Substitutions in a nanobody modelled against a PEP-utilising enzyme mobile domain

The target is a PEP-utilising enzyme mobile domain-containing protein from Alphaproteobacteria.

Target sequence: MVKAKARLIRDPRTEALAPGEILVARNTDPGWIAVFSNASAIVVERGSLLSHSAIVAREMGIPCVVALKGALDWIRDGETIEVDGARGVVTRSDV

Starting nanobody, numbered sequentially rather than by an antibody scheme: QVQLQESGGGLVQAGGSLRLSCAASGSIFRIIFMGWYRQAPGKEREFVAAIYSAGITEYADSVKGRFTISRDNAKNTVYLQMNSLKPEDTAVYYCAVFQRSGRFRLYWGQGTQVTVSS

The two are predicted to dock like this:
């Protein structure tokens, strides 16, 4: 389980994470590998436990939530969120 | 620090085969994956193949059935067997290593030229 700032990334060629941020994307592929080096967790709108995002997250030992439809609309860029990979749950921080 | 030594590139006729090798040396701790990327003139770098520490492999659609990635863990070396080569496979091929050494770090080789003539 990880709590950190979310970073919404649409284009991995021009966008990056600061160390420890949570990657939020529509999906990923192996061309995104450089973005992953700073990620503390991964949240994607698409994919399954067999997709690229889930495989990389498992190898890195970080939480991953896949198939969270509407994640890019629900999560605000820079917002603190909590990712529970075991439960497949993303929680936005309450004030 | 990690150094990547690539070899096996060259000129080959269409339909031919080449085998690329990449040996990783230096501060090797926990390799997450080893893989190959390529960049053709006028195009962006694209993924070719990867092999993860657990043995899972991934391939770009354009190379499935023709290319095979494998590794020798004792040598920290990854191989790319490229069969049925096409002119479209002409590119500089880059080795990549992603490891955990405190932080997660990505290393790139200098690249090896593969040229497929018709």
């Amino acid at each position: 389980m990880v709590k950190a700032k979310a970073r919404l990334i649409r284009d991995p060629r021009t966008e990056a994470l600061a160390p420890g941020e949570i990657l939020v994307a529509r999906n990923t592929d192996p061309g995104w590998i450089a973005v992953f080096s700073n990620a503390s967790a991964i949240v994607v709108e698409r994919g399954s436990l067999l997709s690229h995002s889930a495989i990389v997250a498992r190898e890195m030992g970080i939480p991953c939530v896949v198939a969270l439809k509407g994640a890019l609309d629900w999560i605000r860029d820079g917002e603190t969120i909590e990712v529970d990979g075991a439960r497949g749950v993303v929680t936005r921080s309450d004030v | 620090q990690v150094q990547l030594q690539e070899s096996g590139g060259g000129l080959v006729q269409a339909g031919g085969s080449l085998r690329l090798s990449c040996a990783a040396s230096g501060s090797i701790f926990r390799i997450i994956f080893m893989g190959w990327y390529r960049q053709a003139p006028g195009k962006e770098r694209e993924f070719v193949a990867a092999i993860y520490s657990a043995g899972i492999t991934e391939y770009a659609d354009s190379v499935k059935g023709r290319f095979t990635i494998s590794r020798d863990n004792a040598k920290n070396t990854v191989y790319l067997q490229m069969n049925s080569l096409k002119p479209e496979d002409t590119a500089v091929y880059y080795c990549a290593v992603f490891q955990r050494s405190g932080r997660f770090r990505l290393y790139w080789g200098q690249g090896t030229q593969v040229t497929v003539s018709s």

Nothing here has been measured: the structures and all effects on binding are computed predictions.

The first mutant has histidine in place of Tyr52 in CDR2 and isoleucine in place of Phe104 in CDR3. The tyrosine lies against the target's Ile55, Val56 and Glu59, the phenylalanine against its Ser37 and Met60. The mutant ranks far lower than the starting design. It cannot be placed reliably on the target, and either change could be responsible.

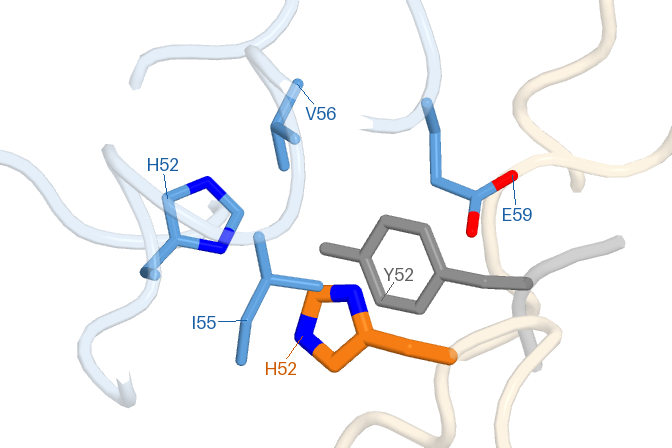
Histidine in place of Tyr52 near the target's His52, Ile55, Val56 and Glu59, with the old side chain gray, the new one orange and target residues blue. In every panel, a dashed line is a polar contact in that particular model; the discussion ignores those that don't recur across predictions.

Next comes leucine in place of Phe98, a CDR3 residue touching the target's Ile33, Phe36, Ser37 and Met60. This is a better predicted binder and becomes the working design. Leucine keeps the contacts with Ser37 and Met60, while the nanobody's Trp108 reaches Ile33 and its Ser53 backbone bonds to Glu59. A smaller hydrophobic residue may let its neighbours settle more favorably.

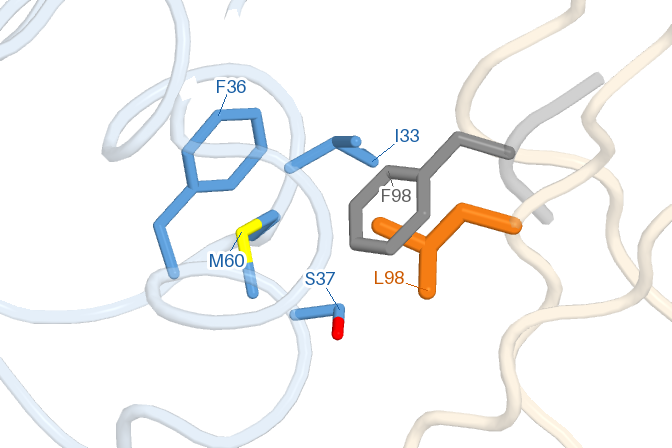
Leucine in place of Phe98, with the target's Ile33, Phe36, Ser37 and Met60.

Glycine in place of Leu106 removes a CDR3 side chain that rests on the target's Ile33. The mutant ranks far lower than the working design. No dependable binding arrangement emerges, plausibly because glycine both uncovers Ile33 and loosens the loop.

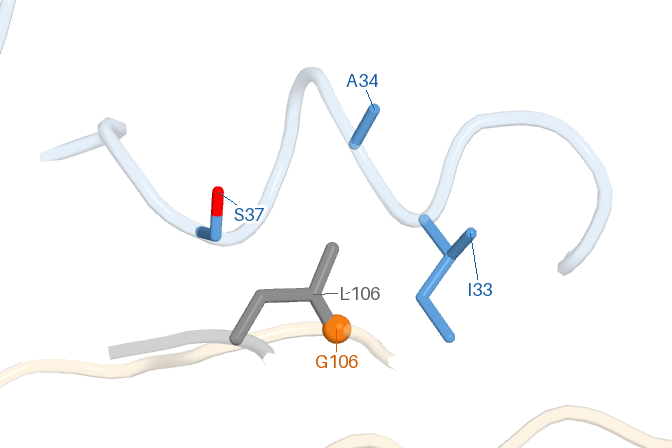
Glycine in place of Leu106, with the target's Ile33, Ala34 and Ser37.

Arginine in place of Tyr52 is paired with tryptophan in place of Leu106. In the working design, the tyrosine meets the target's Val56 and Glu59, and the leucine its Ile33. The result is a much poorer predicted binder. Its position on the target is uncertain, so there is no evidence that arginine pairs with Glu59, and the two effects cannot be separated.

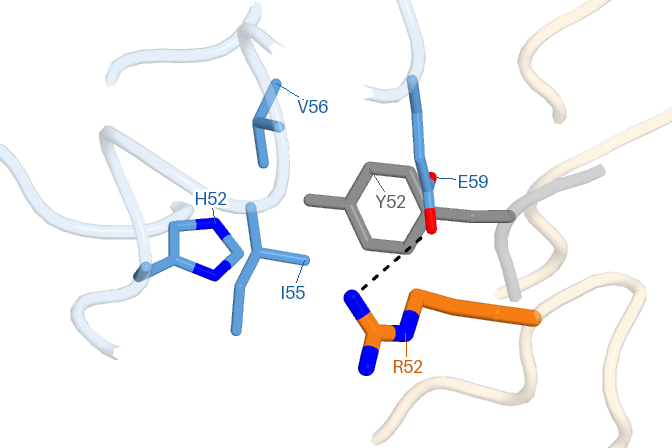
Arginine in place of Tyr52, with the target's His52, Ile55, Val56 and Glu59.

Phenylalanine in place of Leu106, on its own, sets an aromatic ring where leucine touches the target's Ile33. It ranks far lower. The ring reaches both Ile33 and Ala34, but the nanobody's Trp108 loses contact with Ile33. Taken with the glycine result, this suggests that the site suits a side chain of moderate size.

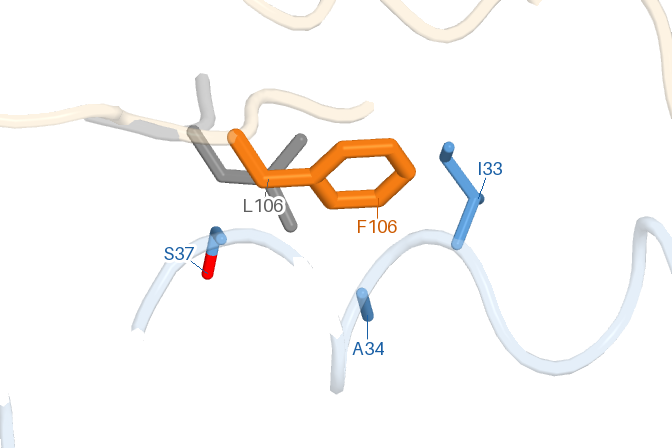
Phenylalanine in place of Leu106, with the target's Ile33, Ala34 and Ser37.

Another mutant carries aspartate in place of Glu58 in CDR2 and leucine in place of Phe104. The glutamate only grazes the target's Pro30 and His52, while the phenylalanine lies on its Met60 and Ile62. Though chemically conservative, the pair makes a much poorer predicted binder. The complex is too uncertain to interpret, but less coverage of Met60 is one possible cause.

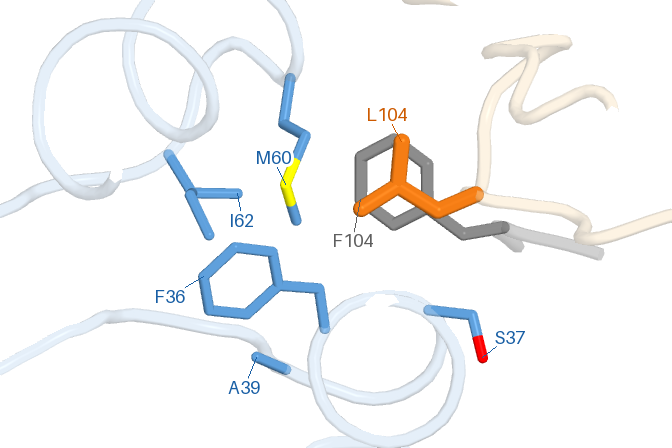
Leucine in place of Phe104, with the target's Phe36, Ser37, Ala39, Met60 and Ile62.

Serine in place of Ala54 in CDR2 comes with isoleucine in place of Leu106. The alanine's backbone hydrogen-bonds to the target's Glu59, and the leucine touches Ile33. The ranking is essentially unchanged, and neither substitution is kept. Serine bonds to Glu59 and isoleucine meets Ile33 and Ser37, but the nanobody's Ser53 loses its backbone bond to Glu59, so gains and losses may cancel.

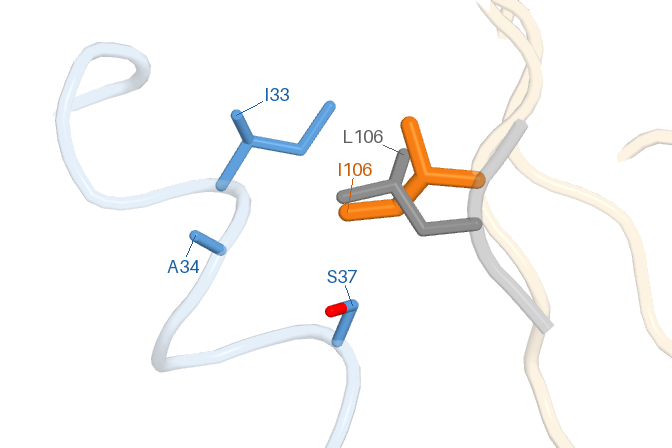
Isoleucine in place of Leu106, with the target's Ile33, Ala34 and Ser37.

Tyrosine in place of Ser53 alters a CDR2 residue that bonds to the target's Glu59 through both backbone and side chain. The mutant ranks about level with the working design, which is retained. Tyrosine hardly reaches Glu59, suggesting that these bonds are dispensable, perhaps because water can satisfy the glutamate instead.

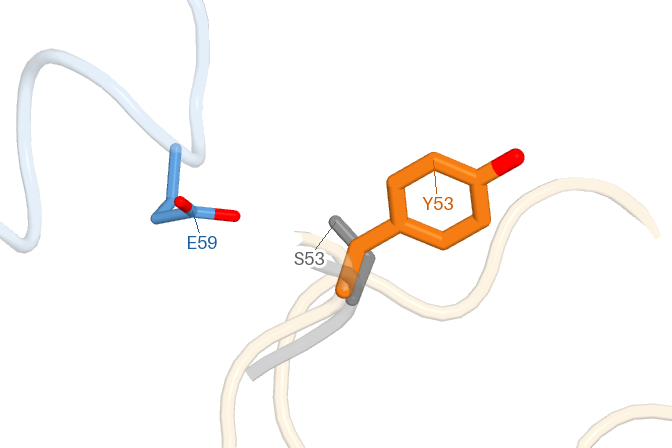
Tyrosine in place of Ser53, with the target's Glu59.

Phenylalanine in place of Glu58 is then combined with asparagine in place of Leu106. The glutamate has only slight contact with the target's Pro30 and His52, and the leucine rests on Ile33. This mutant ranks higher, and both substitutions enter the working design. The ring lies against Pro30, His52 and Ile55, while asparagine keeps the Ile33 contact and hydrogen-bonds to the target's Ser37. The nanobody's Phe33 and Ala50 also close on Pro30, although CDR2 loses its backbone bonds to Glu59. Better burial of Pro30 and the new polar contact could each contribute.

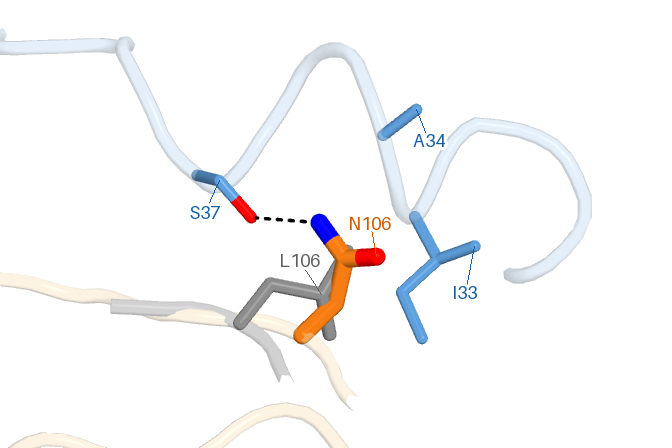
Asparagine in place of Leu106, with the target's Ile33, Ala34 and Ser37.

Asparagine in place of Tyr52 and tyrosine in place of Ala54 shift an aromatic residue along CDR2. Tyr52 now bonds to the target's His52 and lies against it, Val56 and Glu59, whereas Ala54 merely brushes Glu59. The outcome is a far poorer predicted binder. Asparagine scarcely reaches Ile55, and the new tyrosine touches Ile55 and bonds to Glu59. A ring at position 54 apparently cannot stand in for one at 52.

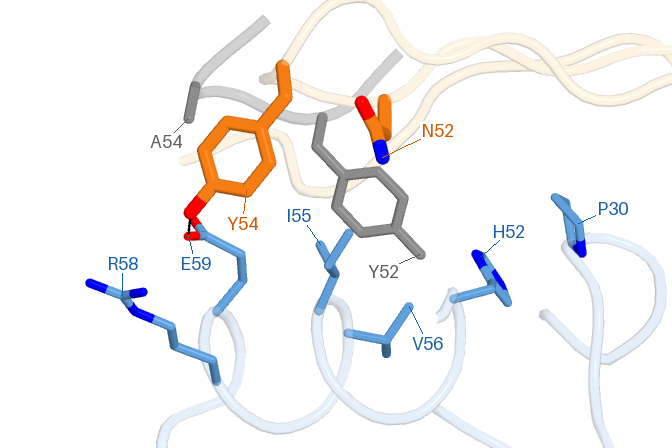
Asparagine in place of Tyr52 and tyrosine in place of Ala54, with the target's Pro30, His52, Ile55, Val56, Arg58 and Glu59.

Glycine in place of Tyr52, which spans the target's His52, Val56 and Glu59, accompanies isoleucine in place of Asn106, which contacts its Ile33 and Ser37. The mutant ranks far lower. Glycine makes almost no contact, isoleucine touches Ile33, Ala34 and Ser37 without a hydrogen bond, and the nanobody's Phe33, Tyr37 and Ala50 lose their packing against Pro30. Since isoleucine was tolerated in an earlier pairing, the missing tyrosine is the likelier cause.

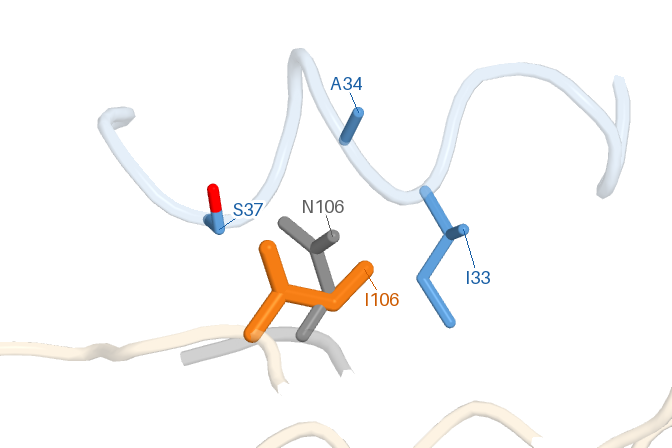
Isoleucine in place of Asn106, with the target's Ile33, Ala34 and Ser37.

Serine in place of Ala54 returns, now with leucine in place of Gln99 in CDR3. The alanine just grazes the target's Glu59, and the glutamine has no lasting target contact. The pair gives a better predicted binder and is carried into the working design. Serine hydrogen-bonds to Glu59, leucine stays clear of the target, and the nanobody's Arg100 loses a bond to the Met60 backbone. The serine's bond may help, but it brought no net gain in its earlier pairing, and leucine could act through loop shape.

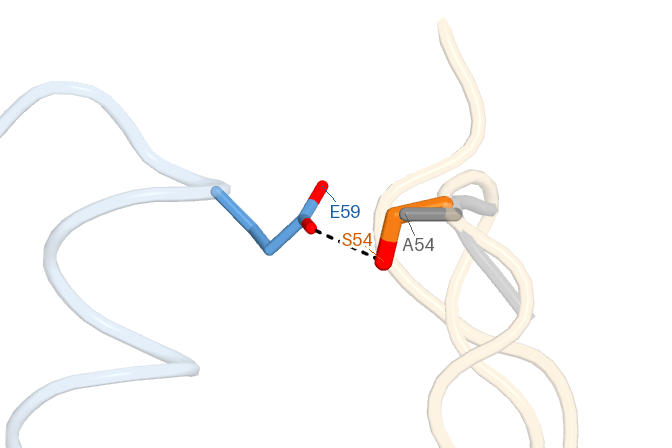
Serine in place of Ala54, with the target's Glu59.

Glutamate in place of Phe58 restores the original residue where the ring meets the target's Pro30, His52 and Ile55. This reversion ranks lower. Glutamate touches Pro30 and bonds to His52 but misses Ile55, and the nanobody's Tyr52 no longer packs against His52. The comparison isolates a benefit of phenylalanine, probably from covering this largely nonpolar patch.

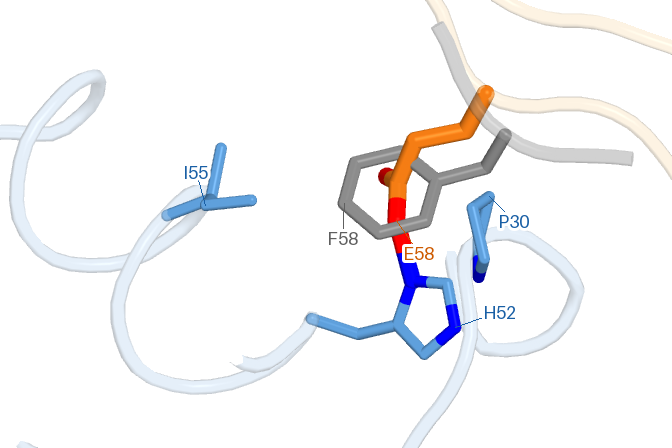
Glutamate in place of Phe58, with the target's Pro30, His52 and Ile55.

Serine in place of Phe58 puts a small, uncharged residue at the same Pro30, His52 and Ile55 patch of the target. The mutant is a poorer predicted binder. Serine bonds to His52 but gives up the ring's packing, which suggests that nonpolar surface matters here more than simply avoiding a negative charge.

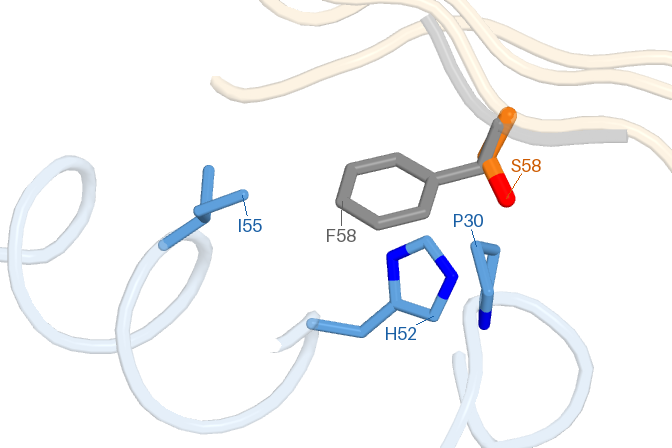
Serine in place of Phe58, with the target's Pro30, His52 and Ile55.

Valine in place of Tyr52 and aspartate in place of Phe58 remove rings that together cover the target's Pro30, His52, Ile55, Val56 and Glu59. The double mutant ranks far lower. Valine retains Ile55 and Glu59, aspartate only Pro30, and the nanobody's Ser54 loses its bond to Glu59. Leaving His52 and Val56 uncovered by these positions probably contributes.

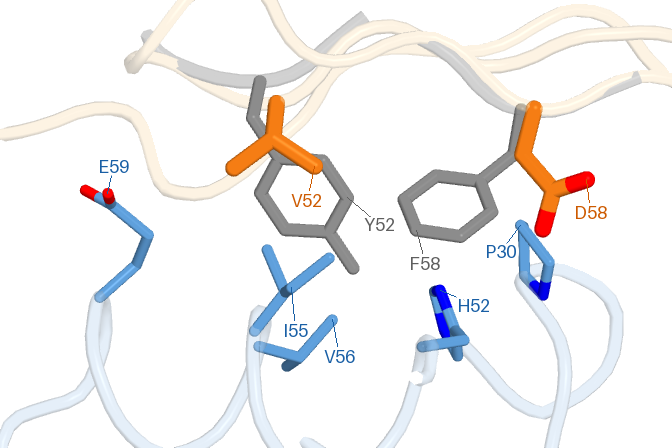
Valine in place of Tyr52 and aspartate in place of Phe58, with the target's Pro30, His52, Ile55, Val56 and Glu59.

Methionine is introduced in place of both Ala50 in CDR2, which touches the target's Pro30, and Val97 in CDR3, which lightly brushes its Ile33. A much poorer predicted binder results. The nanobody's Met50 still meets Pro30 and Met97 has no steady contact, but its Phe33 and Tyr37 lose their packing against Pro30. The longer residue at 50 may crowd the proline's niche, though Met97 could share the blame.

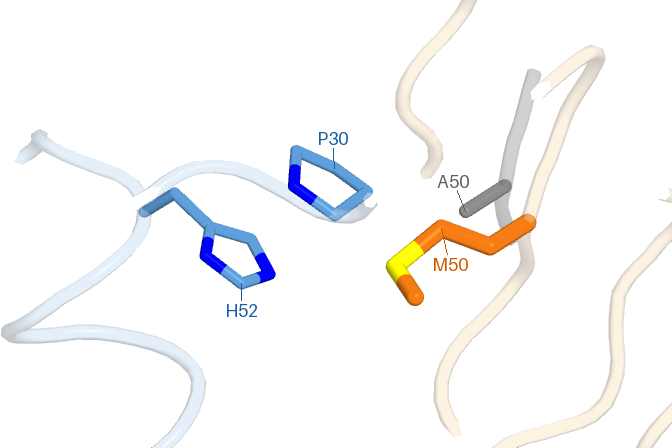
Methionine in place of Ala50, with the target's Pro30 and His52.

Asparagine in place of Phe33 in CDR1 is joined by lysine in place of Ser54. The phenylalanine lies against the target's Pro30, Ile33 and Phe36, and the serine bonds to its Glu59. This mutant ranks far lower. Asparagine only skims Ile33, and lysine sits near the target's Arg58, which is also positive. Lost hydrophobic contact and charge repulsion are both plausible causes.

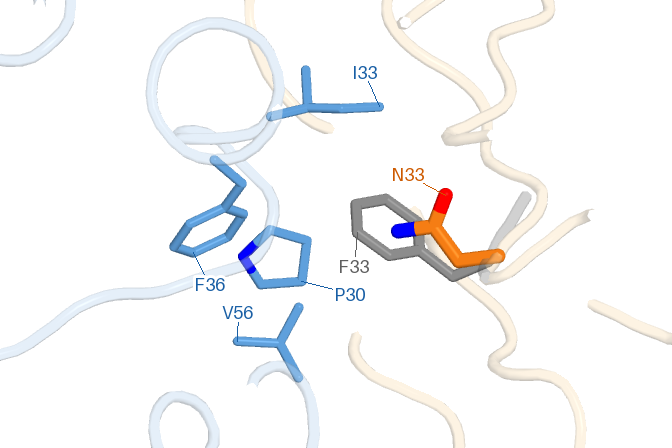
Asparagine in place of Phe33, with the target's Pro30, Ile33, Phe36 and Val56.

Threonine in place of Arg100 and tyrosine in place of Arg105 change CDR3 residues that barely reach the target's Met60 and Ser37, respectively. The mutant is a comparable predicted binder and is not adopted. Threonine has no lasting contact and tyrosine only grazes Ser37, as expected of peripheral positions.

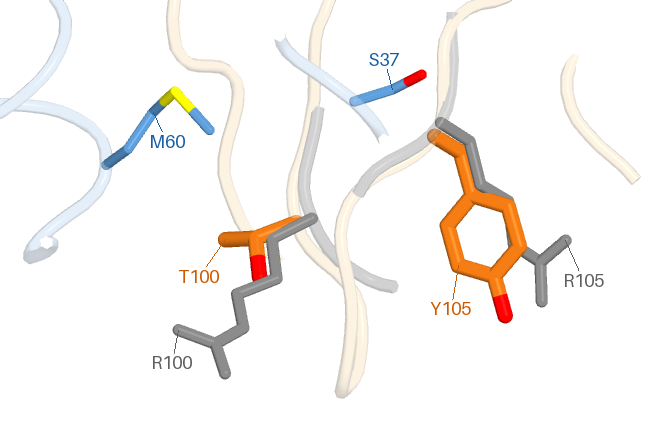
Threonine in place of Arg100 and tyrosine in place of Arg105, with the target's Ser37 and Met60.

The best design overall therefore differs from the start by Ser54, Phe58, Leu98, Leu99 and Asn106. It ranks far higher than the starting nanobody, and its interface is modelled with confidence.

Its sequence is: QVQLQESGGGLVQAGGSLRLSCAASGSIFRIIFMGWYRQAPGKEREFVAAIYSSGITFYADSVKGRFTISRDNAKNTVYLQMNSLKPEDTAVYYCAVLLRSGRFRNYWGQGTQVTVSS

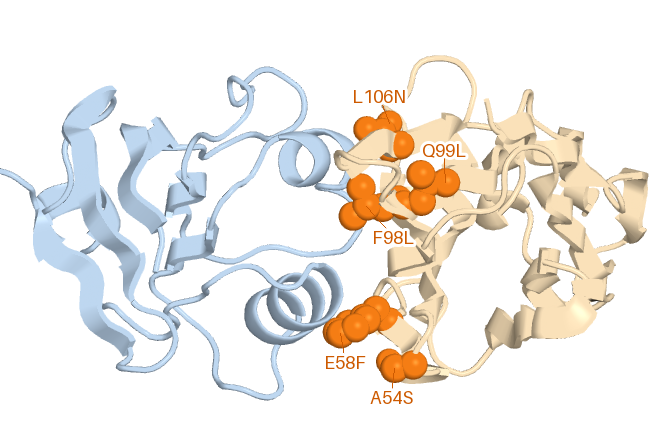
The whole final complex, with the target pale blue, the nanobody pale orange and side chains that differ from the start as orange spheres.

Against this target, the predictions favor close nonpolar packing supported by well-placed hydrogen bonds. The target's Pro30 is enclosed by the nanobody's Phe33, Tyr37, Phe47, Phe58 and small Ala50, with Tyr37 also bonding to its backbone. The target helix bearing His52, Ile55 and Val56 suits aromatic residues at nanobody positions 52 and 58. The evidence is direct for Phe58 and indirect for Tyr52, whose replacements all rank far lower but never come alone.

Across the target's Ile33, Ser37 and Met60, the predictions favor leucine over phenylalanine at nanobody position 98, a retained Phe104, and a medium-sized residue at 106, where asparagine can bond to Ser37. The nanobody's Ser54 offers a hydroxyl to the target's Glu59, and its Glu44 forms a salt bridge with Arg13, though neither is tested alone. Positions 53, 100 and 105 appear tolerant. The predictions argue against glycine or a large ring at 106 and small or acidic residues at 58. Less certainly, they also disfavor bulk at 50, loss of the ring at 33, and a positive charge at 54 beside the target's Arg58.